Scientist: The target is T cell receptor alpha variable 9-2: MNYSPGLVSLILLLLGRTRGDSVTQMEGPVTLSEEAFLTINCTYTATGYPSLFWYVQYPGEGLQLLLKATKADDKGSNKGFEATYRKETTSFHLEKGSVQVSDSAVYFCALS

The starting nanobody is: EVQLVESGGGLVQAGGSLRLSCVASGIDVEDNVLAWYRQPPGNERDWVATILDTLLNYADSVKGRFTVSRDNAKNTLYLQMNSLEPEDTATYYCWDLENKIWGQGTLVTVSS

Backbone model:
């Protein structure tokens, strides 16, 4: 039996959804071994209390909502991914404890 | 009620161009994640392009040939299709990712 860890490739992009508001996320391709821990940083600048979103786009597919949080201290979770709405650091970092080859995709952080 | 209405489809020779329109009501095109999909005869809907704020993202098969834009004053999303090929023949749909609403579609036929 031949066991080799697969590689997970991620492309990370910055998104903003309202005038004057912005999101800064880690950019560029990232390659990880299968089962590695993943953190994708996202910070934002906004007035008021935006909702925060992570979207994912798998190869050849359209954009899908991965998870969201609508108020401070909320945690979104889906498919083993989590992100917590942190107003004190204006962040919504995406984490997954053990990535799989099927997680290879483009990930987008956004606010509204 | 959210509604999306596509128009601009028709018969065009290979190498030609068409511009499709998607007029929205019940949402603002500038504030929503919108996409173009197409359904070739006898096949599933395939993703074509997505607009999220200033991010424009395209399927590999249409990059360099298709362009998404919007006119916020007319609440309209556009798909400019250049260098059309017979493989582009499909019914084209506008999609609102967040509300999960499709338009009725507009047929594009590209003859060789």
């Amino acid at each position: 039996m031949n066991y080799s860890p697969g590689l997970v490739s991620l492309i990370l992009l910055l998104l903003g959804r309202t005038r004057g508001d912005s999101v800064t996320q880690m950019e560029g391709p990232v390659t990880l071994s299968e089962e590695a821990f993943l953190t994708i940083n996202c910070t934002y600048t906004a007035t008021g209390y935006p909702s925060l979103f992570w979207y994912v786009q798998y190869p050849g597919e359209g954009l899908q909502l991965l998870l969201k949080a609508t108020k401070a201290d909320d945690k979104g979770s889906n498919k083993g991914f989590e992100a917590t709405y942190r107003k004190e650091t204006t962040s919504f970092h995406l984490e997954k404890g053990s990535v799989q080859v099927s997680d290879s995709a483009v990930y987008f952080c956004a606010l509204s | 009620e959210v509604q999306l209405v596509e128009s601009g489809g028709g018969l065009v020779q290979a190498g030609g161009s068409l511009r499709l329109s998607c007029v929205a009501s019940g949402i603002d095109v500038e504030d929503n994640v919108l996409a173009w999909y197409r359904q070739p005869p006898g096949n599933e809907r395939d993703w074509v392009a997505t607009i999220l704020d200033t991010l424009l993202n395209y399927a590999d098969s249409v990059k360099g040939r298709f362009t998404v834009s919007r006119d916020n004053a007319k609440n309209t999303l556009y798909l400019q299709m250049n260098s059309l090929e017979p493989e582009d023949t499909a019914t084209y749909y506008c999609w609102d990712l967040e509300n999960k609403i499709w338009g009725q579609g507009t047929l594009v036929t590209v003859s060789s």

Where is the site?

Colleague: It spans the target's Leu13 to Thr18, Tyr55, Gln57, Gly60 to Leu65, and Phe108 to Ser112, mixing strands and loops. Numbering runs sequentially along each chain, without an antibody scheme. Every structure and outcome here is computed rather than measured, and the starting nanobody has no reliable pose.

Scientist: The first trial changes the binder's Glu98 to Tyr, in CDR3. Would it bind better or worse?

Colleague: Worse, by prediction. An acid becomes an aromatic ring, but neither version docks convincingly, so contacts offer no explanation.

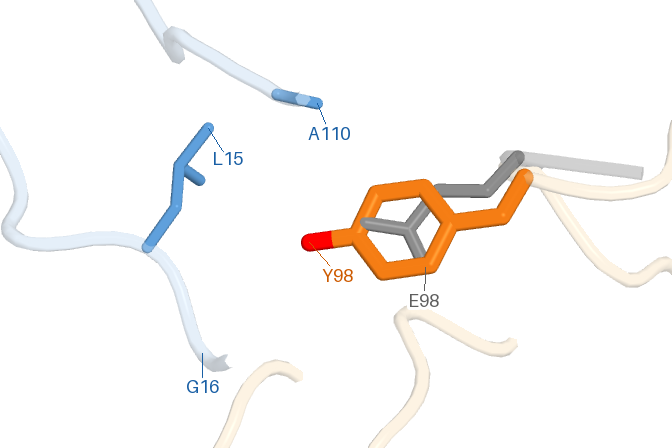
Glu98 to Tyr near target Leu15, Gly16 and Ala110, with the old binder overlaid on the new pose, the old side chain gray, the new orange and the target blue. These views use one predicted model apiece and draw its polar contacts as dashes; a bond that most other predictions lack is treated as absent in the text.

Scientist: Compare the start with Thr50 to Leu, Leu55 to Phe and Asn57 to Arg in CDR2, plus Leu97 to Ile in CDR3. Which binds more tightly?

Colleague: The start is predicted to. The added bulk and positive charge yield no dependable pose, and we can't single out a cause.

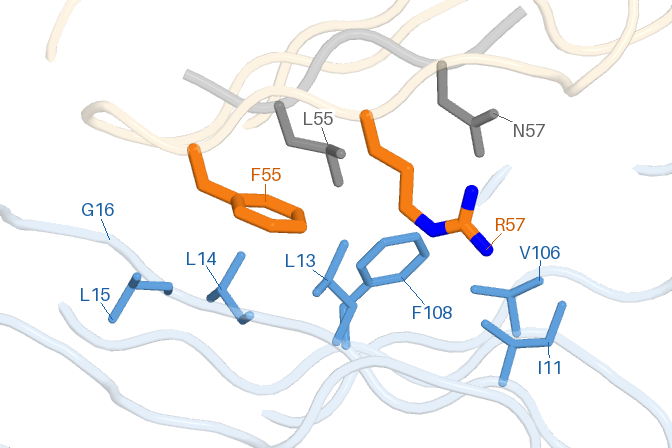
Leu55 to Phe and Asn57 to Arg, with target Leu13, Leu15 and Phe108.

Scientist: True or false: Asp31 to Pro in CDR1, with Leu52 to Phe, Leu55 to Phe and Asn57 to Gly in CDR2, strengthens binding.

Colleague: False; predicted binding weakens. Proline restricts a backbone and glycine loosens it, but with the placement still uncertain, their roles are unknown. The start remains the baseline.

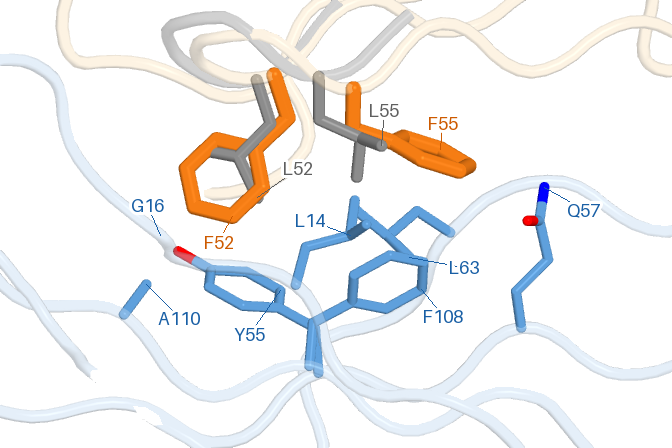
Leu52 to Phe and Leu55 to Phe, with target Tyr55, Leu63 and Phe108.

Scientist: Would Leu55 to Tyr alone be better or worse?

Colleague: Better, as modelled, and it becomes the baseline. A defined pose emerges, with the binder's Tyr55 resting against the target's Leu13 and Phe108 and hydrogen bonding to its Gln57. Tyrosine plausibly suits this spot because its ring covers nonpolar surface while its hydroxyl can engage an amide, which leucine's side chain cannot.

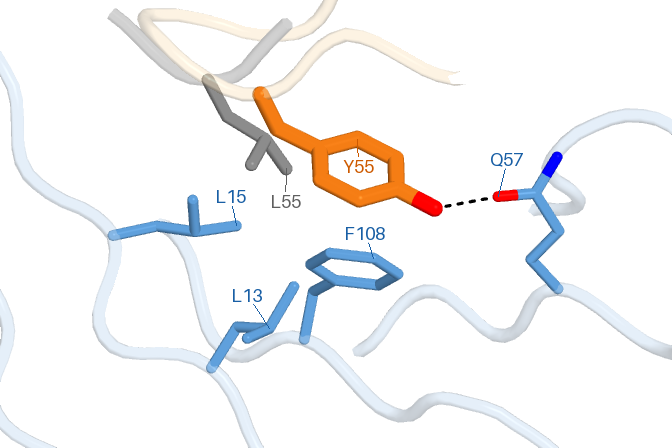
Leu55 to Tyr, with target Leu13, Gln57 and Phe108.

Scientist: Which binds more tightly, that baseline or a variant with Asp53 to Tyr in CDR2 and Glu98 to Asp?

Colleague: Neither; the predictions look equivalent, so the baseline stays. Asp53 only grazes the target's Leu15 to Arg17, whereas Tyr53 lies against Gly16 and hydrogen bonds to the Leu111 backbone. The shorter Asp98 keeps the hydrogen bond to the target's Tyr55 and adds packing there. However, the binder's Asp31 loses a backbone hydrogen bond with target Arg17, which may offset those gains.

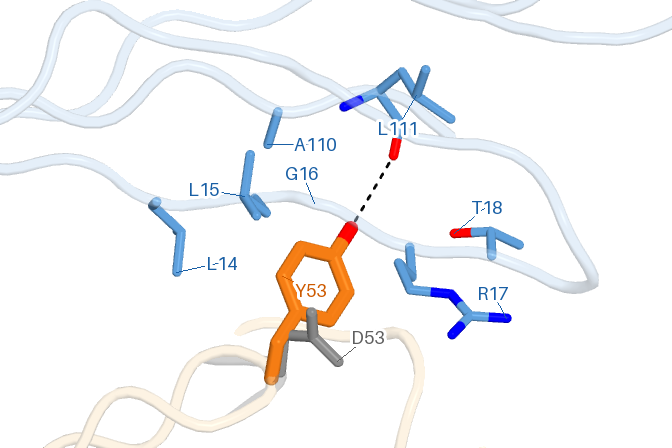
Asp53 to Tyr, with target Gly16, Arg17 and Leu111.

Scientist: True or false: Asp53 to Tyr and Glu98 to Asp, joined by Val33 to Ala in CDR1 and Leu97 to Val, strengthen binding.

Colleague: True; predicted binding improves greatly, and all four carry forward. Positions 53, 98 and 31 behave as in the previous trial. Ala33 still touches the target's Tyr55, and Val97 its Tyr55 and Gln64, but both give up Leu63. These two smaller side chains make the difference here, though we can't separate them. Lost contacts don't explain a gain; perhaps trimming relieves crowding.

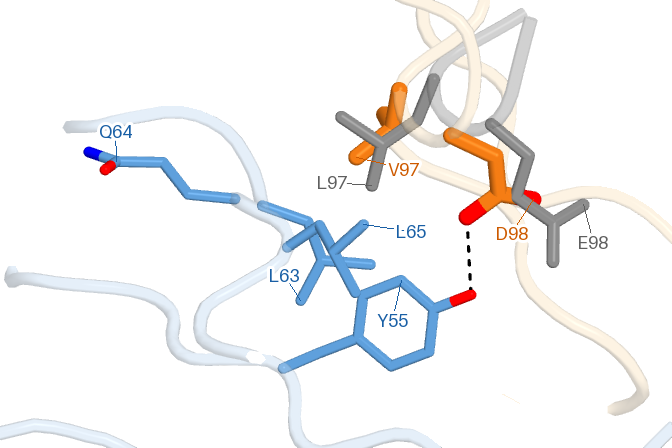
Leu97 to Val and Glu98 to Asp, with target Tyr55, Leu63 and Gln64.

Scientist: Next come Tyr53 to Arg, Tyr55 to Trp, Asn57 to Ile and Asp98 to Gly. Better or worse?

Colleague: Far worse in the prediction, with no trustworthy pose. In the baseline these binder residues hydrogen bond to the target's Leu111, Gln57 and Tyr55. Isoleucine and glycine have no polar side chain to offer, and arginine and tryptophan differ in shape from tyrosine, so disrupting that network is a likely cause.

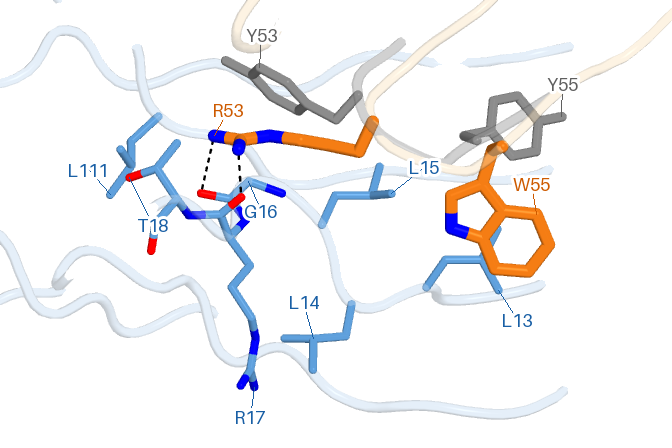
Tyr53 to Arg and Tyr55 to Trp, with target Leu13, Gly16 and Leu111.

Scientist: Compare the baseline with Ala33 to Val, Asn57 to Asp, Val97 to Asn and Asp98 to Glu. Which binds more tightly?

Colleague: The baseline, by a wide computed margin; the variant has no settled pose. Binder positions 33, 97 and 98 all meet the target's Tyr55, and 57 bonds to its Gln57. Enlarging two of that ring's neighbors and making another polar may spoil the fit, but no substitution is isolated.

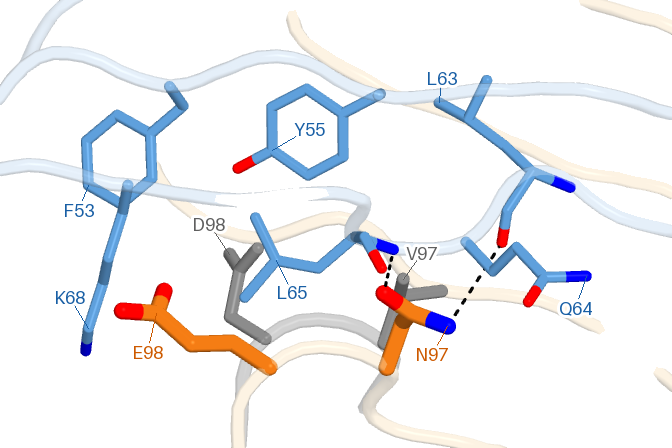
Val97 to Asn and Asp98 to Glu, with target Tyr55, Leu63 and Gln64.

Scientist: True or false: Asp31 to Ala with Tyr53 to Ile strengthens binding.

Colleague: False; expected binding is essentially unchanged, and neither is kept. Position 31 has no lasting contact in either design. Ile53 gives up the target's Gly16 and the Leu111 hydrogen bond but packs against Leu15, apparently a fair exchange.

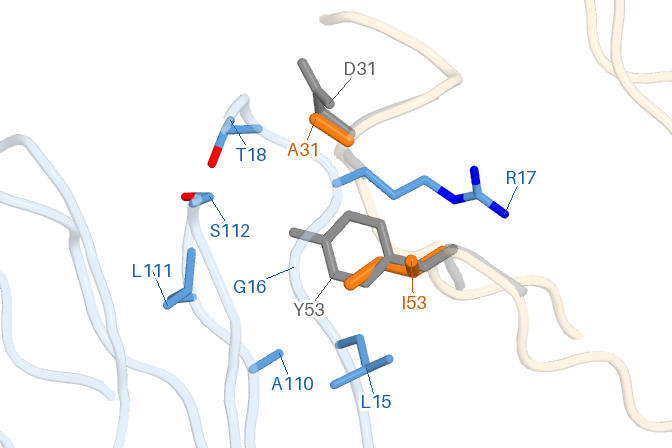
Tyr53 to Ile and Asp31 to Ala, with target Leu15, Gly16 and Leu111.

Scientist: Would Tyr53 to Ser with Tyr55 to Ser be better or worse?

Colleague: Much worse, the prediction says. The binder shifts, Ser53 holds no consistent contact, and Ser55 merely brushes the target's Leu111, leaving Leu13, Phe108 and Gln57. Serine keeps a hydroxyl but probably lacks the reach and surface to stand in for tyrosine.

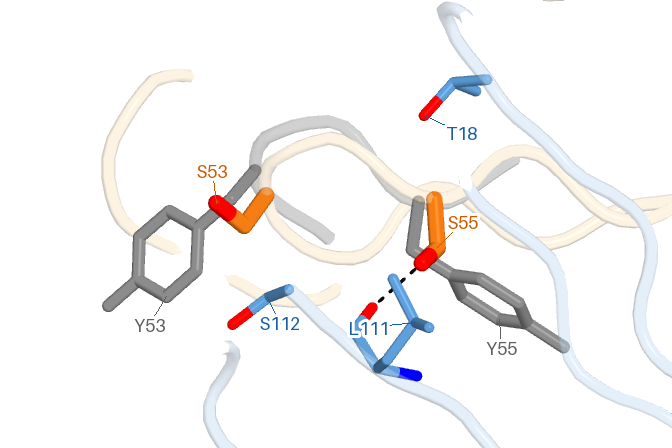
Tyr53 to Ser and Tyr55 to Ser near target Thr18, Leu111 and Ser112, with the old binder overlaid on the new pose.

Scientist: Which binds more tightly, the baseline or Leu52 to Phe with Tyr55 to Thr?

Colleague: The baseline is predicted to, by far. Phe52 keeps the target's Tyr55 and Leu63 and trades Leu15 for Phe108 and Ala110, which the binder's Tyr53 also reaches. But Thr55 only skims target Leu14, and the framework's Trp47 leaves target Gln57. Losing the ring and hydrogen bond at binder position 55 seems the likeliest cost, though Phe52 may contribute.

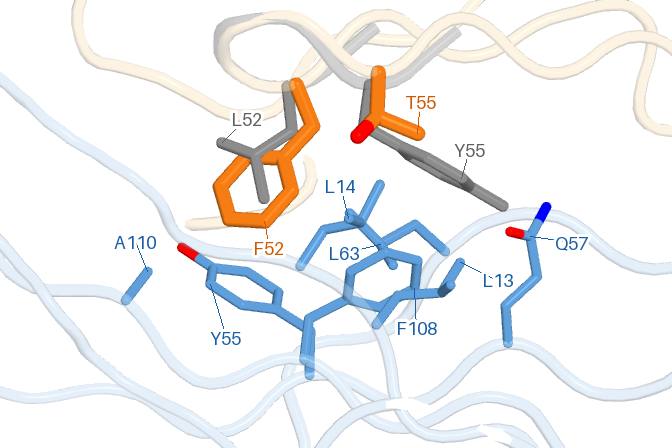
Leu52 to Phe and Tyr55 to Thr, with target Tyr55, Gln57, Leu63 and Phe108.

Scientist: True or false: Leu52 to Arg with Val97 to Ile strengthens binding.

Colleague: False; modelled binding falls sharply and the pose becomes uncertain. Leu52 sits among the target's Leu15, Tyr55 and Leu63, a greasy setting where burying a charge should be costly. Ile97 also adds bulk where valine meets the target's Tyr55 and Gln64, so either could be responsible.

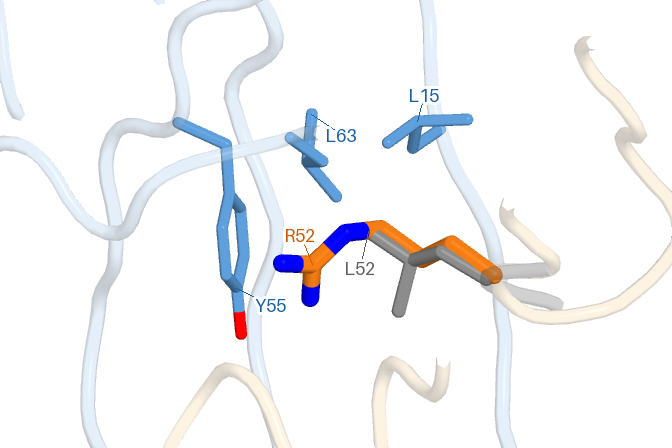
Leu52 to Arg near target Leu15, Tyr55 and Leu63, with the variant overlaid on the earlier design's pose.

Scientist: How about Ala33 to Tyr with Tyr53 to His: better or worse?

Colleague: Predicted to be far worse, with no convincing pose. Ala33 lies against the target's Tyr55, where another ring may not fit. Histidine may also miss Tyr53's contacts with target Gly16 and Leu111, but since position 53 has accepted other residues, I suspect crowding at 33 more.

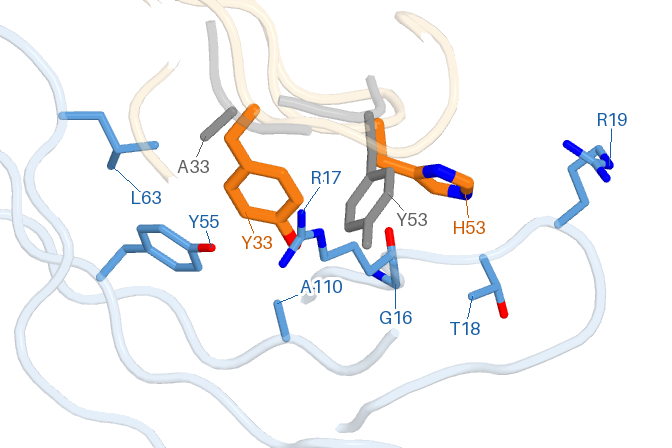
Tyr53 to His and Ala33 to Tyr, with target Gly16, Tyr55 and Leu63.

Scientist: Compare the baseline with Asn57 to Asp plus Lys100 to Asn in CDR3. Which binds more tightly?

Colleague: The variant, by prediction, and it becomes the baseline. Asp57 keeps the hydrogen bond to the target's Gln57, and position 100 has no persistent contact before or after. The binder's Trp47 loses target Gln57, and its Tyr55 loses Leu13, so the contacts don't readily explain the gain. A carboxylate may accept that hydrogen bond more strongly, or the more negative charge may help; the substitutions share the credit.

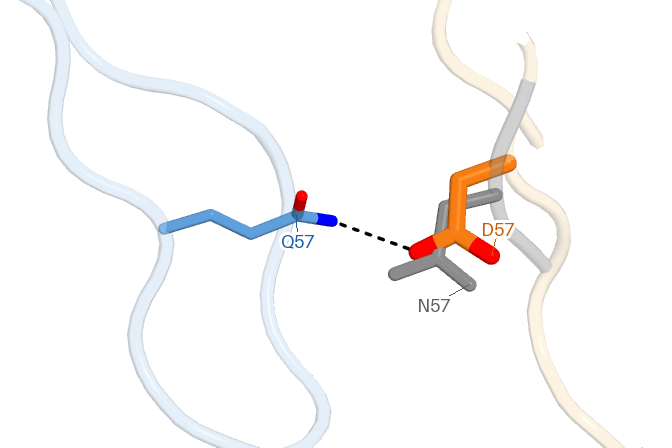
Asn57 to Asp, with target Gln57.

Scientist: True or false: Leu52 to Ile, Tyr53 to Asn, Tyr55 to Phe and Asp98 to Thr together strengthen binding.

Colleague: False; computed binding is much weaker, and the pose moves. Ile52 meets the target's Leu63 and Phe108 but leaves its Leu15 and Tyr55. Asn53 makes no stable contact, and Thr98 hardly reaches target Tyr55. Phe55 packs against target Val106 and Phe108 but has no hydroxyl for Gln57. Although Val97 gains target Leu63, the new packing seemingly can't replace the lost hydrogen bonds.

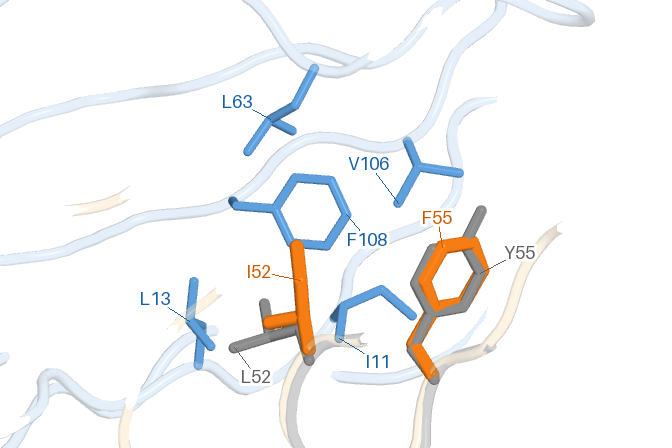
Tyr55 to Phe and Leu52 to Ile near target Leu63, Val106 and Phe108, with the old binder overlaid on the new pose.

Scientist: Would Asp31 to Glu be better or worse?

Colleague: Neither; it's predicted to be about the same, so Asp31 stays. In this baseline it forms a salt bridge with the target's Arg17, while the longer glutamate only brushes Arg17 and Ser112. That bridge appears to add little.

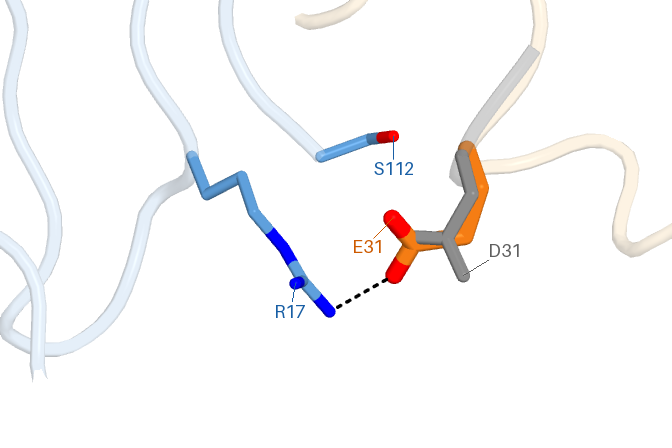
Asp31 to Glu, with target Arg17 and Ser112.

Scientist: Which binds more tightly, the baseline or Tyr53 to Glu?

Colleague: They look equivalent in the prediction, and tyrosine stays. Glu53 still lies against the target's Gly16 and Arg17 but loses the Leu111 hydrogen bond, suggesting that neither that bond nor the ring is essential.

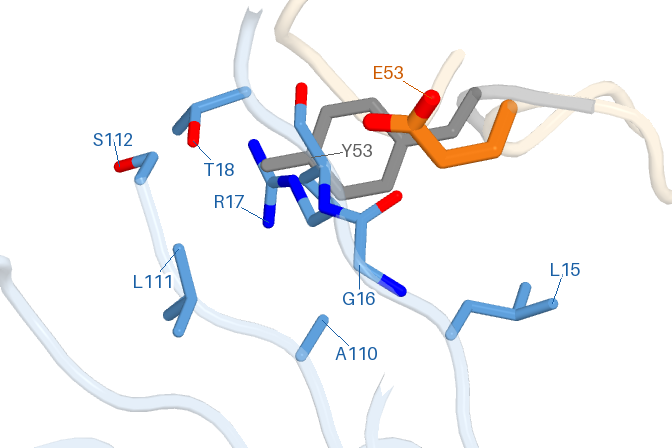
Tyr53 to Glu, with target Gly16, Arg17 and Leu111.

Scientist: True or false: Thr54 to Asn, in CDR2, strengthens binding.

Colleague: False; predicted binding barely changes, so it isn't kept. Neither small polar residue stays in touch with the target. The binder's Tyr55 regains target Leu13, with no evident benefit.

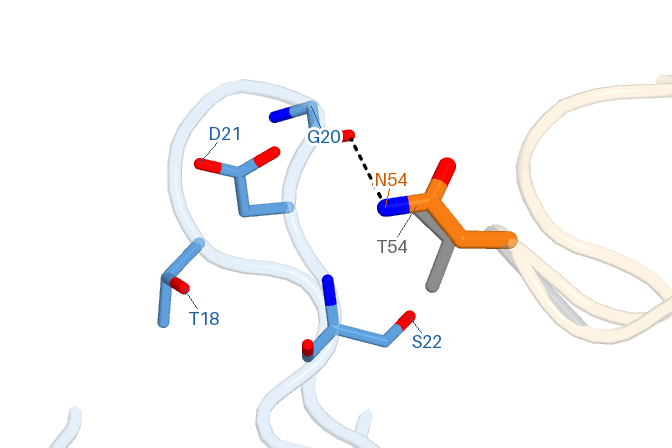
Thr54 to Asn, with target Thr18, Gly20 and Asp21.

Scientist: So which design is best overall?

Colleague: The one carrying Val33 to Ala, Asp53 to Tyr, Leu55 to Tyr, Asn57 to Asp, Leu97 to Val, Glu98 to Asp and Lys100 to Asn. It is predicted to bind far better than the start, with moderate confidence in the interface. Its sequence is: EVQLVESGGGLVQAGGSLRLSCVASGIDVEDNALAWYRQPPGNERDWVATILYTYLDYADSVKGRFTVSRDNAKNTLYLQMNSLEPEDTATYYCWDVDNNIWGQGTLVTVSS

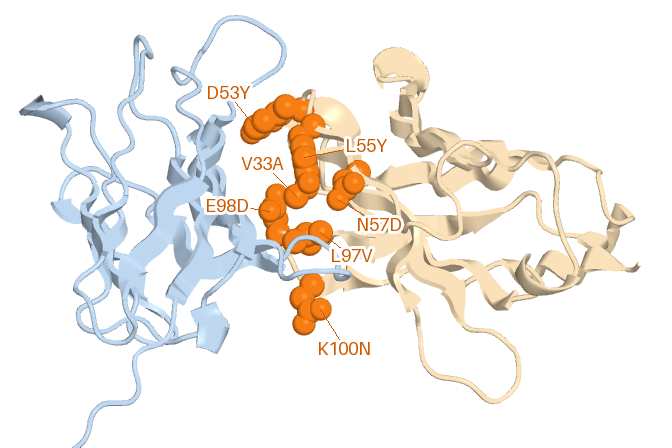
The final complex, with the target pale blue, the binder pale orange and side chains that differ from the start as orange spheres.

Scientist: What does this target want from a binder?

Colleague: The predictions favor tyrosine at binder position 55, covering the target's Leu15 and Phe108 and hydrogen bonding to its Gln57, which the binder's Asp57 also engages. Around the target's Tyr55 they favor compact side chains: Ala33, Val97 and a hydrogen-bonding Asp98. The binder's Leu52 supplies nonpolar packing against target Leu15, Tyr55 and Leu63. Its Thr50 and Trp47 rest against the target's Gly60 to Leu63 loop, though their importance isn't tested individually. Binder positions 31, 53 and 54 allow some latitude.

The predictions argue against replacing the binder's Tyr55, putting charge at 52, or enlarging 33 and 97, although those warnings all come from combined substitutions. Overall, they favor a snug nonpolar fit with hydrogen bonds to the target's Tyr55 and Gln57 over simply adding bulk.